# Reading the interface between a minibinder and a cystatin-domain protein

The starting design is a 63-residue minibinder that lays its helix across a helix and several strands of its target, a cystatin domain-containing protein from Benincaseae.

Target sequence: MSSEDISIPKVDPAVPIKDVDSEEIRGFGEFAVSEHNEATGENLEFVKVINGLEQGRRGFRIDFTLVLSAKNSIGIIWTYKVKVFLNQRAGVRLLEFEAVLNENGNQS

Starting binder sequence: MPHLDPEKHQPYEISARVGDLELSNTLYVPRDASPGERERRIAKRRRYLYLAAARLKADLDAQ

Backbone model:
Amino acid sequence: MSSEDISIPKVDPAVPIKDVDSEEIRGFGEFAVSEHNEATGENLEFVKVINGLEQGRRGFRIDFTLVLSAKNSIGIIWTYKVKVFLNQRAGVRLLEFEAVLNENGNQS
Amino acid sequence: MPHLDPEKHQPYEISARVGDLELSNTLYVPRDASPGERERRIAKRRRYLYLAAARLKADLDAQ
């Protein structure tokens, strides 16, 4: 018997994404908006990724949590928090897409 | 999730490969999209799959 009998590997900590303007990260943001539009019938237009976290799971999966902005059909730019993951079996999948409400404050 | 009418959208199986790693998914394009818009959507999705495969391949190689 050993305290090393942990057969489930621990996930790495989530870390800030260093370059949110990279083609890679913009691509994940555009993917999330595209999938959201397909699922809901909305017509959001991706604008940019503001910030995010990435978290690896030892090559089985990589999770991205992104805060991005997108323009709706009447031209209002809104902020969204999205989760995307990738692995070999599932490809690239959208897990969450949520509007970030900021009704009474400035974005700073 | 079938929010899109399959009779109004044409499915495309899009894939990309980096080394021995291949990722794919299905893209639904409106049947009334122009040929240029259809090609643009397919190329964009393939590019994103390629970048995702490259990231996953790099993560696997770092083990």

Along the binder's helix, K44, R45, R47 and R55 pair with target glutamates, while A52 and L56 meet nonpolar target residues, including F28, I62 and L86. Binder strand residues L21 and L23 rest beside target Q88 and G91. Every gain, loss or lack of change described here is computed rather than measured, as is every structure. Each variant is made from the best design so far, called the parent, and compared with it.

## 1. P11A

What follows when P11, in the binder's first strand, becomes alanine?

Prediction: The variant is about as likely to bind as the parent, by the model. Neither residue makes lasting contact with the target. Alanine frees the backbone from proline's ring, but no benefit shows, and P11 stays.

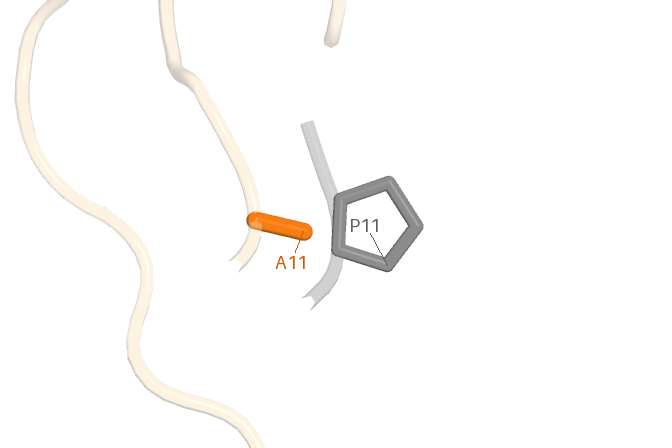
P11A is shown with no target residue near enough to draw; close-ups use gray for the old side chain, orange for the new and blue for the target. These views use one predicted model apiece and draw its polar contacts as dashes; some don't hold up in repeat predictions, and the text doesn't count them.

## 2. H3I, E22D, R55H

How does the binder fare with H3I in a loop, E22D in the second strand and R55H in the helix?

Prediction: Binding becomes less likely, and the swaps are dropped. In the parent, H3 contacts target A39, E22 has no steady partner, and R55 forms salt bridges with target E24 and E54. The variant cannot be placed reliably. Histidine, shorter and mostly uncharged, probably cannot replace those bridges, though its effect is not isolated.

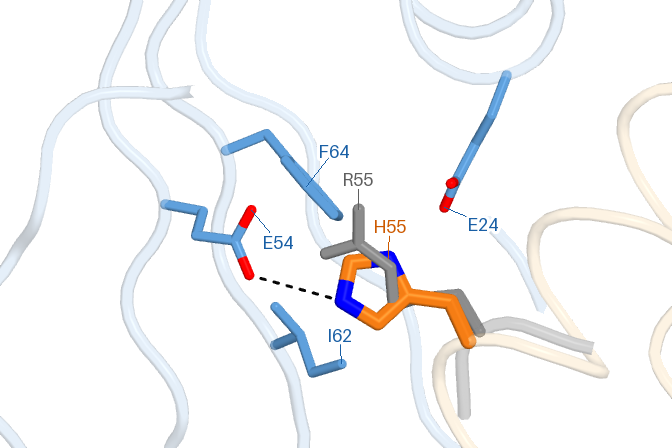
R55H is shown with target E24, E54, I62 and F64.

## 3. S24T, Y48N, L51N

What comes of combining the strand swap S24T with the helix swaps Y48N and L51N?

Prediction: The model finds this variant far less likely to bind, so the parent stands. Y48 had covered target G27 and hydrogen-bonded to target E30, L51 had leaned on target E23, and S24 had no stable contact. No dependable arrangement emerges for the variant. Small, polar asparagines may offer too little surface to the target's helix.

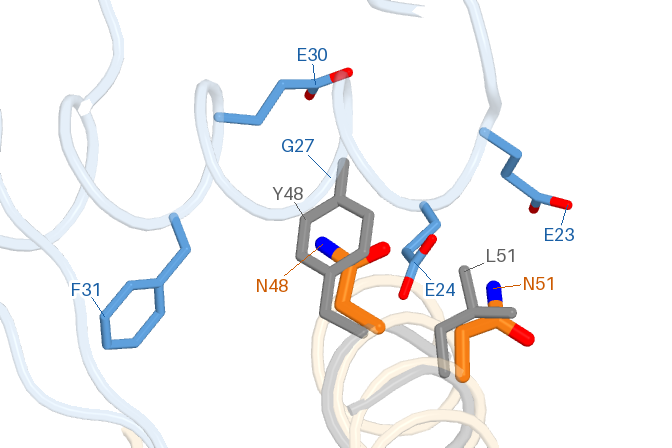
Y48N and L51N are overlaid on the parent's pose near target E23, G27 and E30.

## 4. A16S, R47Y, D59Y

What happens with A16S in the first strand and R47Y and D59Y in the helix?

Prediction: This variant is more likely to bind and becomes the parent. D59 had touched target G59 and I62. Y59 spreads over target G56, R57, R58 and I62, hydrogen-bonding to target D12 and the backbone of R57 and R58. Y47 exchanges a salt bridge with target E23 for a hydrogen bond and close packing, while position 16 stays off the interface. The added aromatic surface may outweigh the loss of binder R45's salt bridges, but no swap can be credited alone.

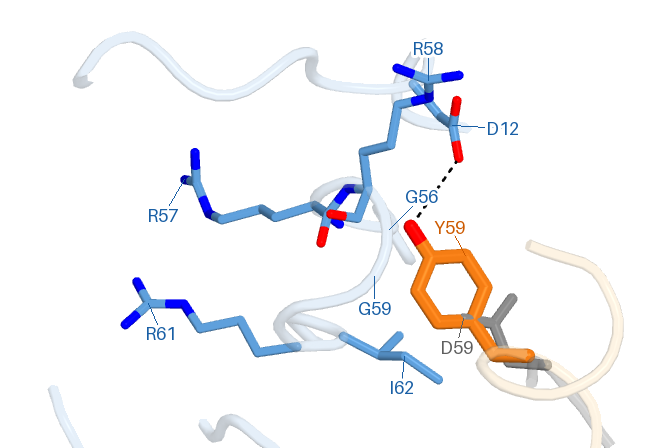
D59Y is shown with target D12, G56, R57, R58 and I62.

## 5. P2D, L23Y, Y59A

Where do P2D near the N-terminus, L23Y in the second strand and Y59A in the helix leave the design?

Prediction: Its modelled chance of binding is essentially unchanged, and the parent is kept. A59 gives up the tyrosine's network, and D2 loses proline's faint contacts. Meanwhile Y23 extends beyond target G91 to reach target Q88 and A90, and binder R45 regains its salt bridges. Gains may offset losses, or Y59 may matter less than its contacts suggest.

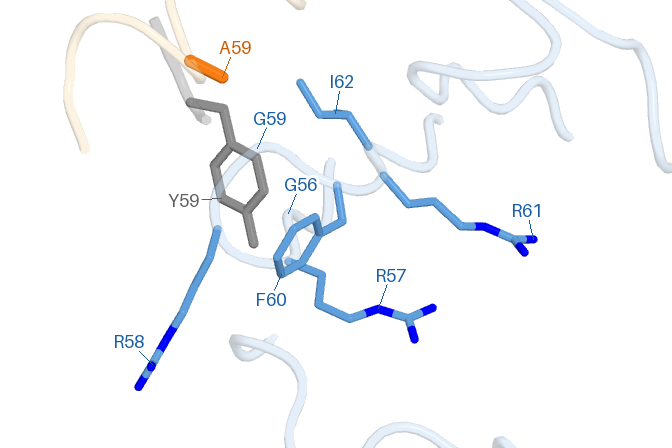
Y59A appears beside the target stretch from G56 to I62.

## 6. L4K, A52L, L56T

What is the effect of the loop swap L4K together with A52L and L56T in the helix?

Prediction: Binding is far less likely, by the model, and none is retained. In the parent, L4 meets target E38, A52 sits against target F28 and L86, and L56 spans target I62 and L86 through Q88. The variant's placement is uncertain. Leucine may crowd position 52, while threonine is shorter than leucine and less suited to a helix.

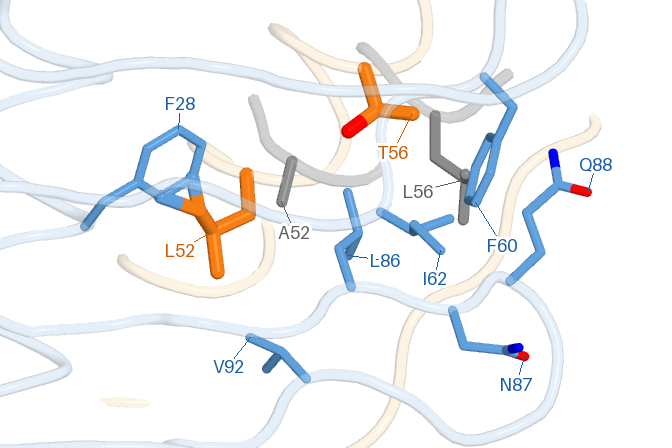
A52L and L56T are shown among target F28, I62, L86, N87 and Q88.

## 7. R55N

How does the helix swap R55N play out alone?

Prediction: The variant is far less likely to bind, so R55 stays. Arginine lies along target I62, F64 and L86 and pairs its charge with target E24 and E54. Asparagine still reaches target F64 and L86 and hydrogen-bonds to E24, but the salt bridges and the I62 contact vanish. This site, both nonpolar and acidic, appears to need length and positive charge together.

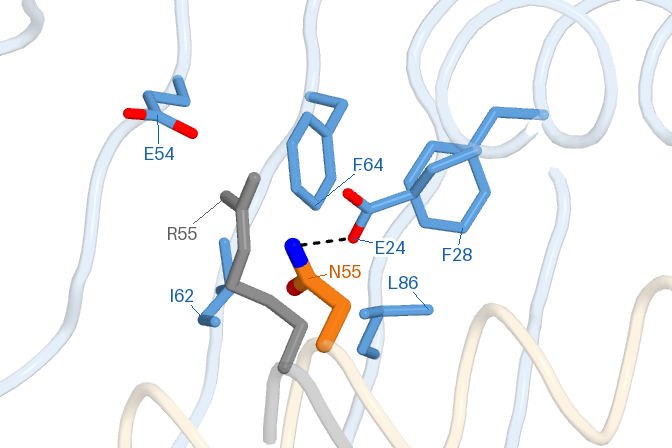
R55N is shown with target E24, E54, I62, F64 and L86.

## 8. Y47N

What does Y47N, also in the binder's helix, do?

Prediction: It makes binding less likely, and Y47 remains. Asparagine preserves a hydrogen bond to target E23 but lacks the ring that rested against that residue. Neighbouring binder Y48 also loses its hydrogen bond to target E30 while gaining contact with target F28 and F31. Tyrosine's contribution seems to go beyond its hydroxyl.

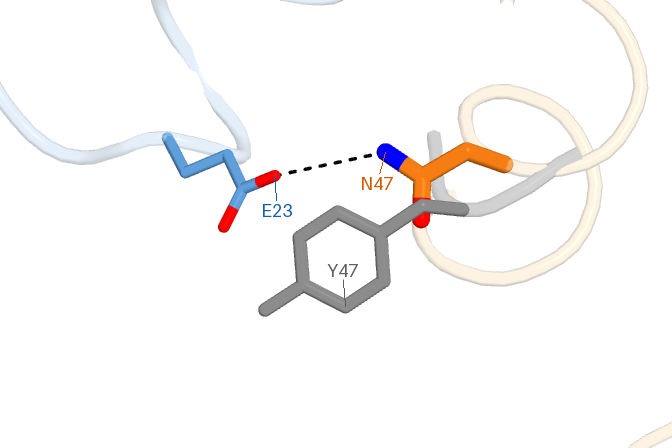
Y47N appears next to target E23.

## 9. M1Q, T26P, K44A

What results from M1Q at the N-terminus, T26P in the second strand and K44A in the helix?

Prediction: The modelled likelihood of binding falls sharply, and the variant is set aside. M1 and T26 had only grazed the target, whereas K44 had paired with target E30. The new complex is too uncertain to inspect. Alanine cannot form that salt bridge, and proline, lacking a backbone NH, may disrupt the binder's sheet.

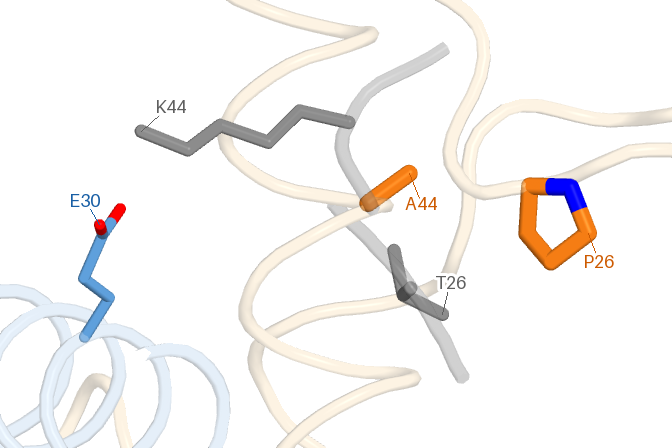
T26P and K44A are overlaid on the parent's pose, with target E30 drawn.

## 10. D20R, L51F, R55L

How does the design respond to D20R in a loop plus L51F and R55L in the helix?

Prediction: It is far less likely to bind, leaving the parent in place. There, D20 skims target Q88, L51 contacts target E23 and E24, and R55 bridges target E24 and E54. The model settles on no trustworthy position for the variant. Losing arginine's charge is a plausible cause, consistent with R55N, although the other swaps may contribute.

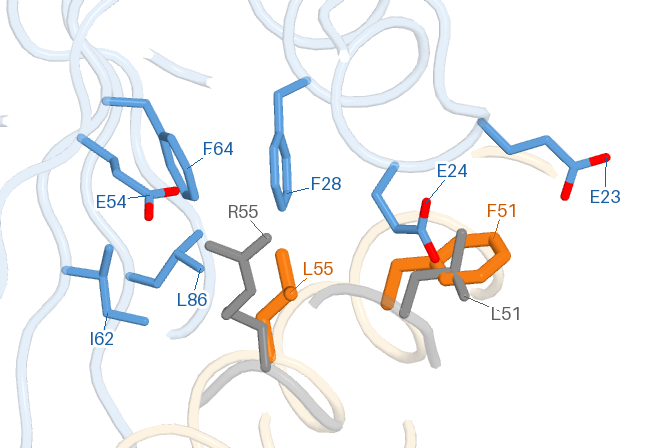
L51F and R55L are shown with target E23, E24, F28, E54 and F64.

## 11. A52R

What if the only swap is A52R, in the binder's helix?

Prediction: By the model, binding becomes far less likely, and alanine is kept. Its methyl group fits against target F28 and L86, whereas the arginine variant has no reliable placement. A long, charged side chain probably finds neither room nor a compensating charge on this close nonpolar patch.

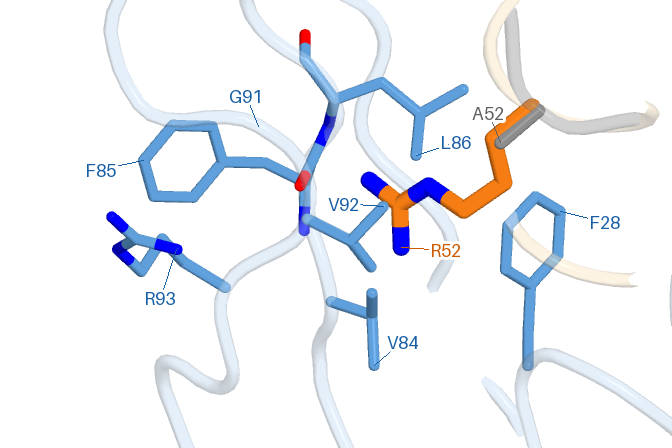
A52R is overlaid on the parent's pose among target F28, L86, V92 and R93.

## 12. P2K, L4K, A52I

What do the loop swaps P2K and L4K bring when joined by A52I in the helix?

Prediction: Together they leave the design far less likely to bind and are discarded. Neither lysine holds on to the target, so L4's contact with target E38 disappears. I52 adds target F31 and V92 to alanine's partners, but binder R55, Y59 and L60 each lose contact with part of the target. The bulkier residue may lever the helix away, though the lysines could share the blame.

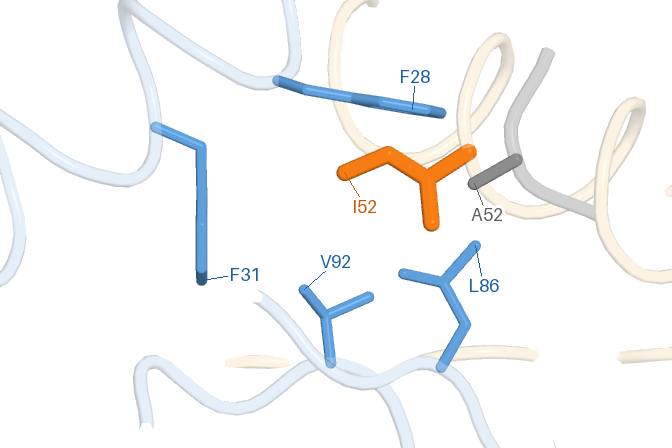
A52I is shown with target F28, F31, L86 and V92.

## 13. M1Q, E13R, I14V

What happens when M1Q at the N-terminus accompanies E13R and I14V in the first strand?

Prediction: The model finds the variant far more likely to bind, and all three swaps enter the parent. Their own contacts do not explain this: position 1 still just brushes target A39, and positions 13 and 14 have no steady partners before or after. Elsewhere, binder N25 gains hydrogen bonds to the backbone of target A90 and V92, while some helix contacts lapse. An indirect adjustment of the binder's sheet is possible.

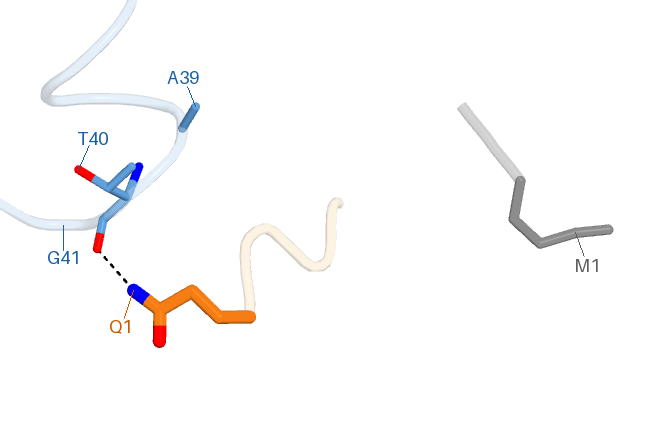
M1Q appears near target A39, T40 and G41, with the old binder overlaid on the new pose.

## 14. L49R

How does the helix swap L49R affect the new parent?

Prediction: The variant is less likely to bind, so L49 stays. Leucine rests against target G91, while arginine only skirts target A90, G91 and V92. Binder N25 also loses its hydrogen bonds to that stretch. A compact nonpolar side chain may let the binder settle closer to this target strand.

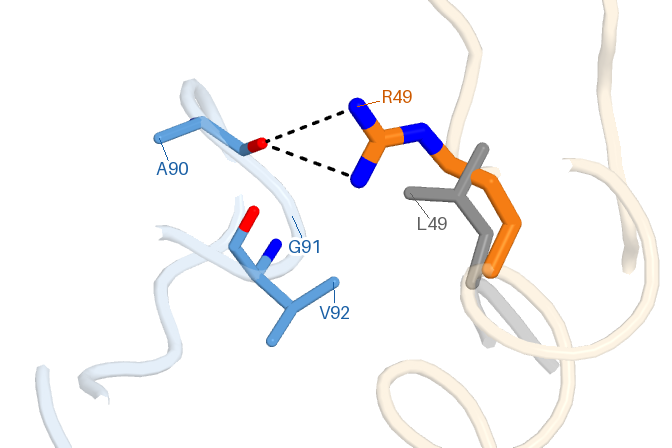
L49R is shown with target A90, G91 and V92.

## 15. L23Y, R45Q, R55M

What follows from L23Y in the second strand with R45Q and R55M in the helix?

Prediction: Binding is far less likely, by the model, and the parent holds. Y23 broadens leucine's contacts to target L86 and N87, but Q45 loses the salt bridge to target E35. M55 still lies against target F64 and L86, yet cannot form salt bridges with target E24 or E54. As with the earlier swaps at 55, lost charge is a likely contributor.

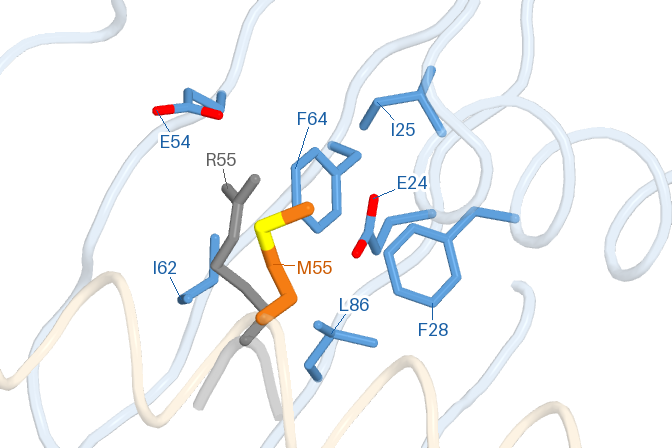
R55M is shown among target E24, F28, E54, F64 and L86.

## 16. L21R, R41I, A52R

Where does the strand swap L21R lead alongside R41I and A52R in the helix?

Prediction: This combination is far less likely to bind and goes no further. In the parent, L21 meets target Q88, R41 pairs with target E38, and A52 touches target L86. The variant's contacts cannot be read with confidence. A52R was very damaging alone and may be enough to account for the drop.

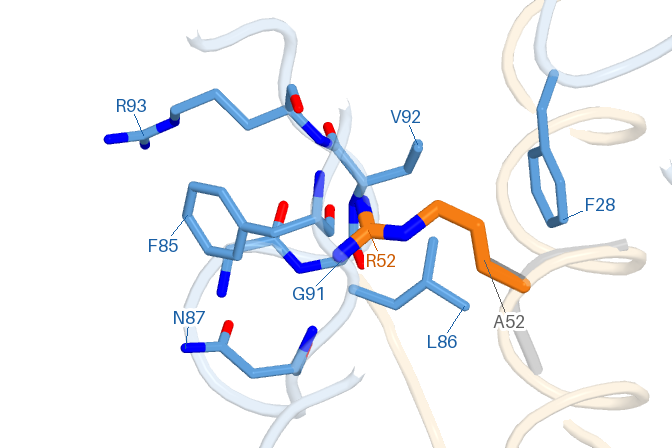
A52R is overlaid on the parent's pose near target F28, L86, G91 and V92.

## 17. L60I

What comes of L60I, near the end of the binder's helix?

Prediction: The model makes binding more likely, and I60 is carried forward. Both isomers contact target G59, so the local picture offers little explanation. Farther along the helix, binder R45, L49 and A52 gain contact with target F31, V92 and F28, respectively. Isoleucine's different branching may subtly reseat the helix.

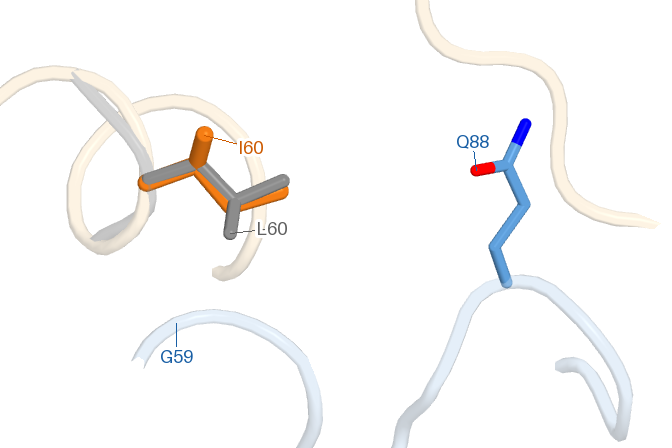
L60I appears with target G59 and Q88.

## 18. Q1G

What does Q1G do at the binder's N-terminus?

Prediction: The variant is about as likely to bind as its parent, which keeps Q1. Neither glutamine nor glycine engages the target steadily here. This side chain seems dispensable, hinting that variant 13 owes more to its strand swaps.

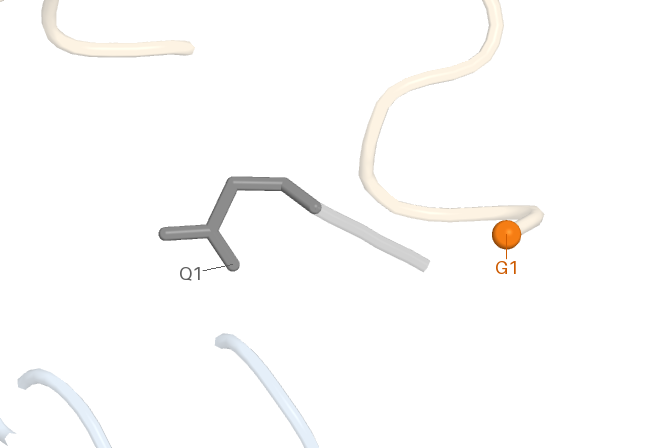
Q1G is shown with the old binder overlaid on the new pose and no target residue close enough to draw.

## 19. R41K

How does the binder fare with R41K in its helix?

Prediction: The likelihood of binding holds roughly level, and the parent is unchanged. Lysine maintains arginine's salt bridge to target E38, suggesting that either long, positive side chain serves here.

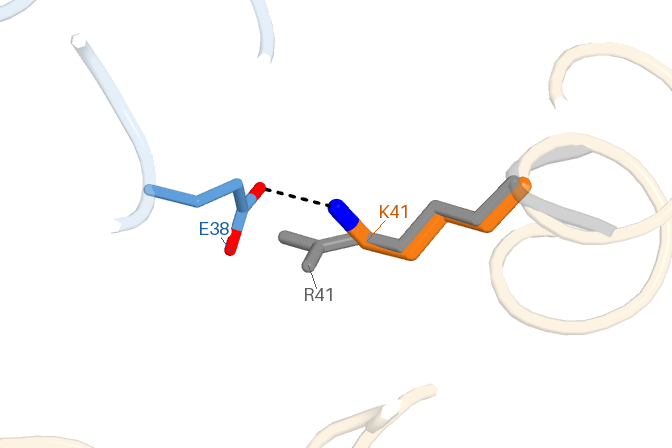
R41K is shown beside target E38.

## The overall best design

Variant 17 is the best design and is far more likely to bind than the start, by the model, with a confidently predicted interface. It carries M1Q, E13R, I14V, A16S, R47Y, D59Y and L60I.

Final binder sequence: QPHLDPEKHQPYRVSSRVGDLELSNTLYVPRDASPGERERRIAKRRYYLYLAAARLKAYIDAQ

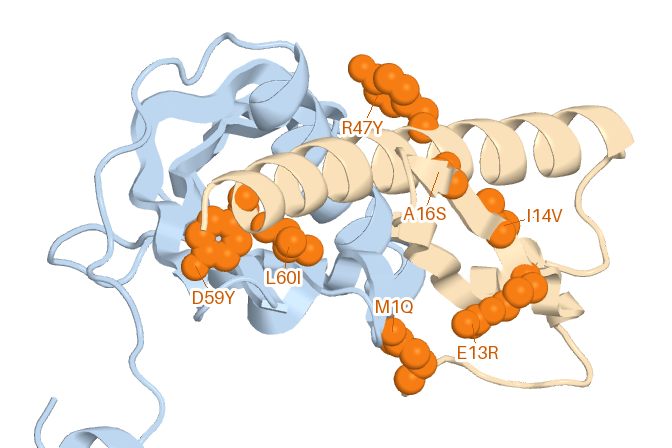
The final complex shows the target in pale blue, the binder in pale orange and the side chains that differ from the start as orange spheres.

## What this target wants from a binder

The predictions favor a helix with arginine at 55, reaching across target I62, F64 and L86 to the acidic E24 and E54, and a small alanine at 52, tight against target F28, L86 and V92. Single swaps also favor tyrosine over asparagine at 47, leucine over arginine at 49 and isoleucine over leucine at 60. Either arginine or lysine at 41 can meet target E38.

Binder R45, Y48, L51, L56 and Y59 extend the modelled interface, and N25 hydrogen-bonds to the target's backbone, but none is tested alone. Y59 can even be lost without net cost alongside other swaps. R13 and V14 belong to a strongly favored combination despite lying off the interface.

The predictions argue against removing the charge at 55, enlarging 52 or putting arginine at 49. With less certainty, they also discourage small polar residues at 48 and 51 and proline at 26.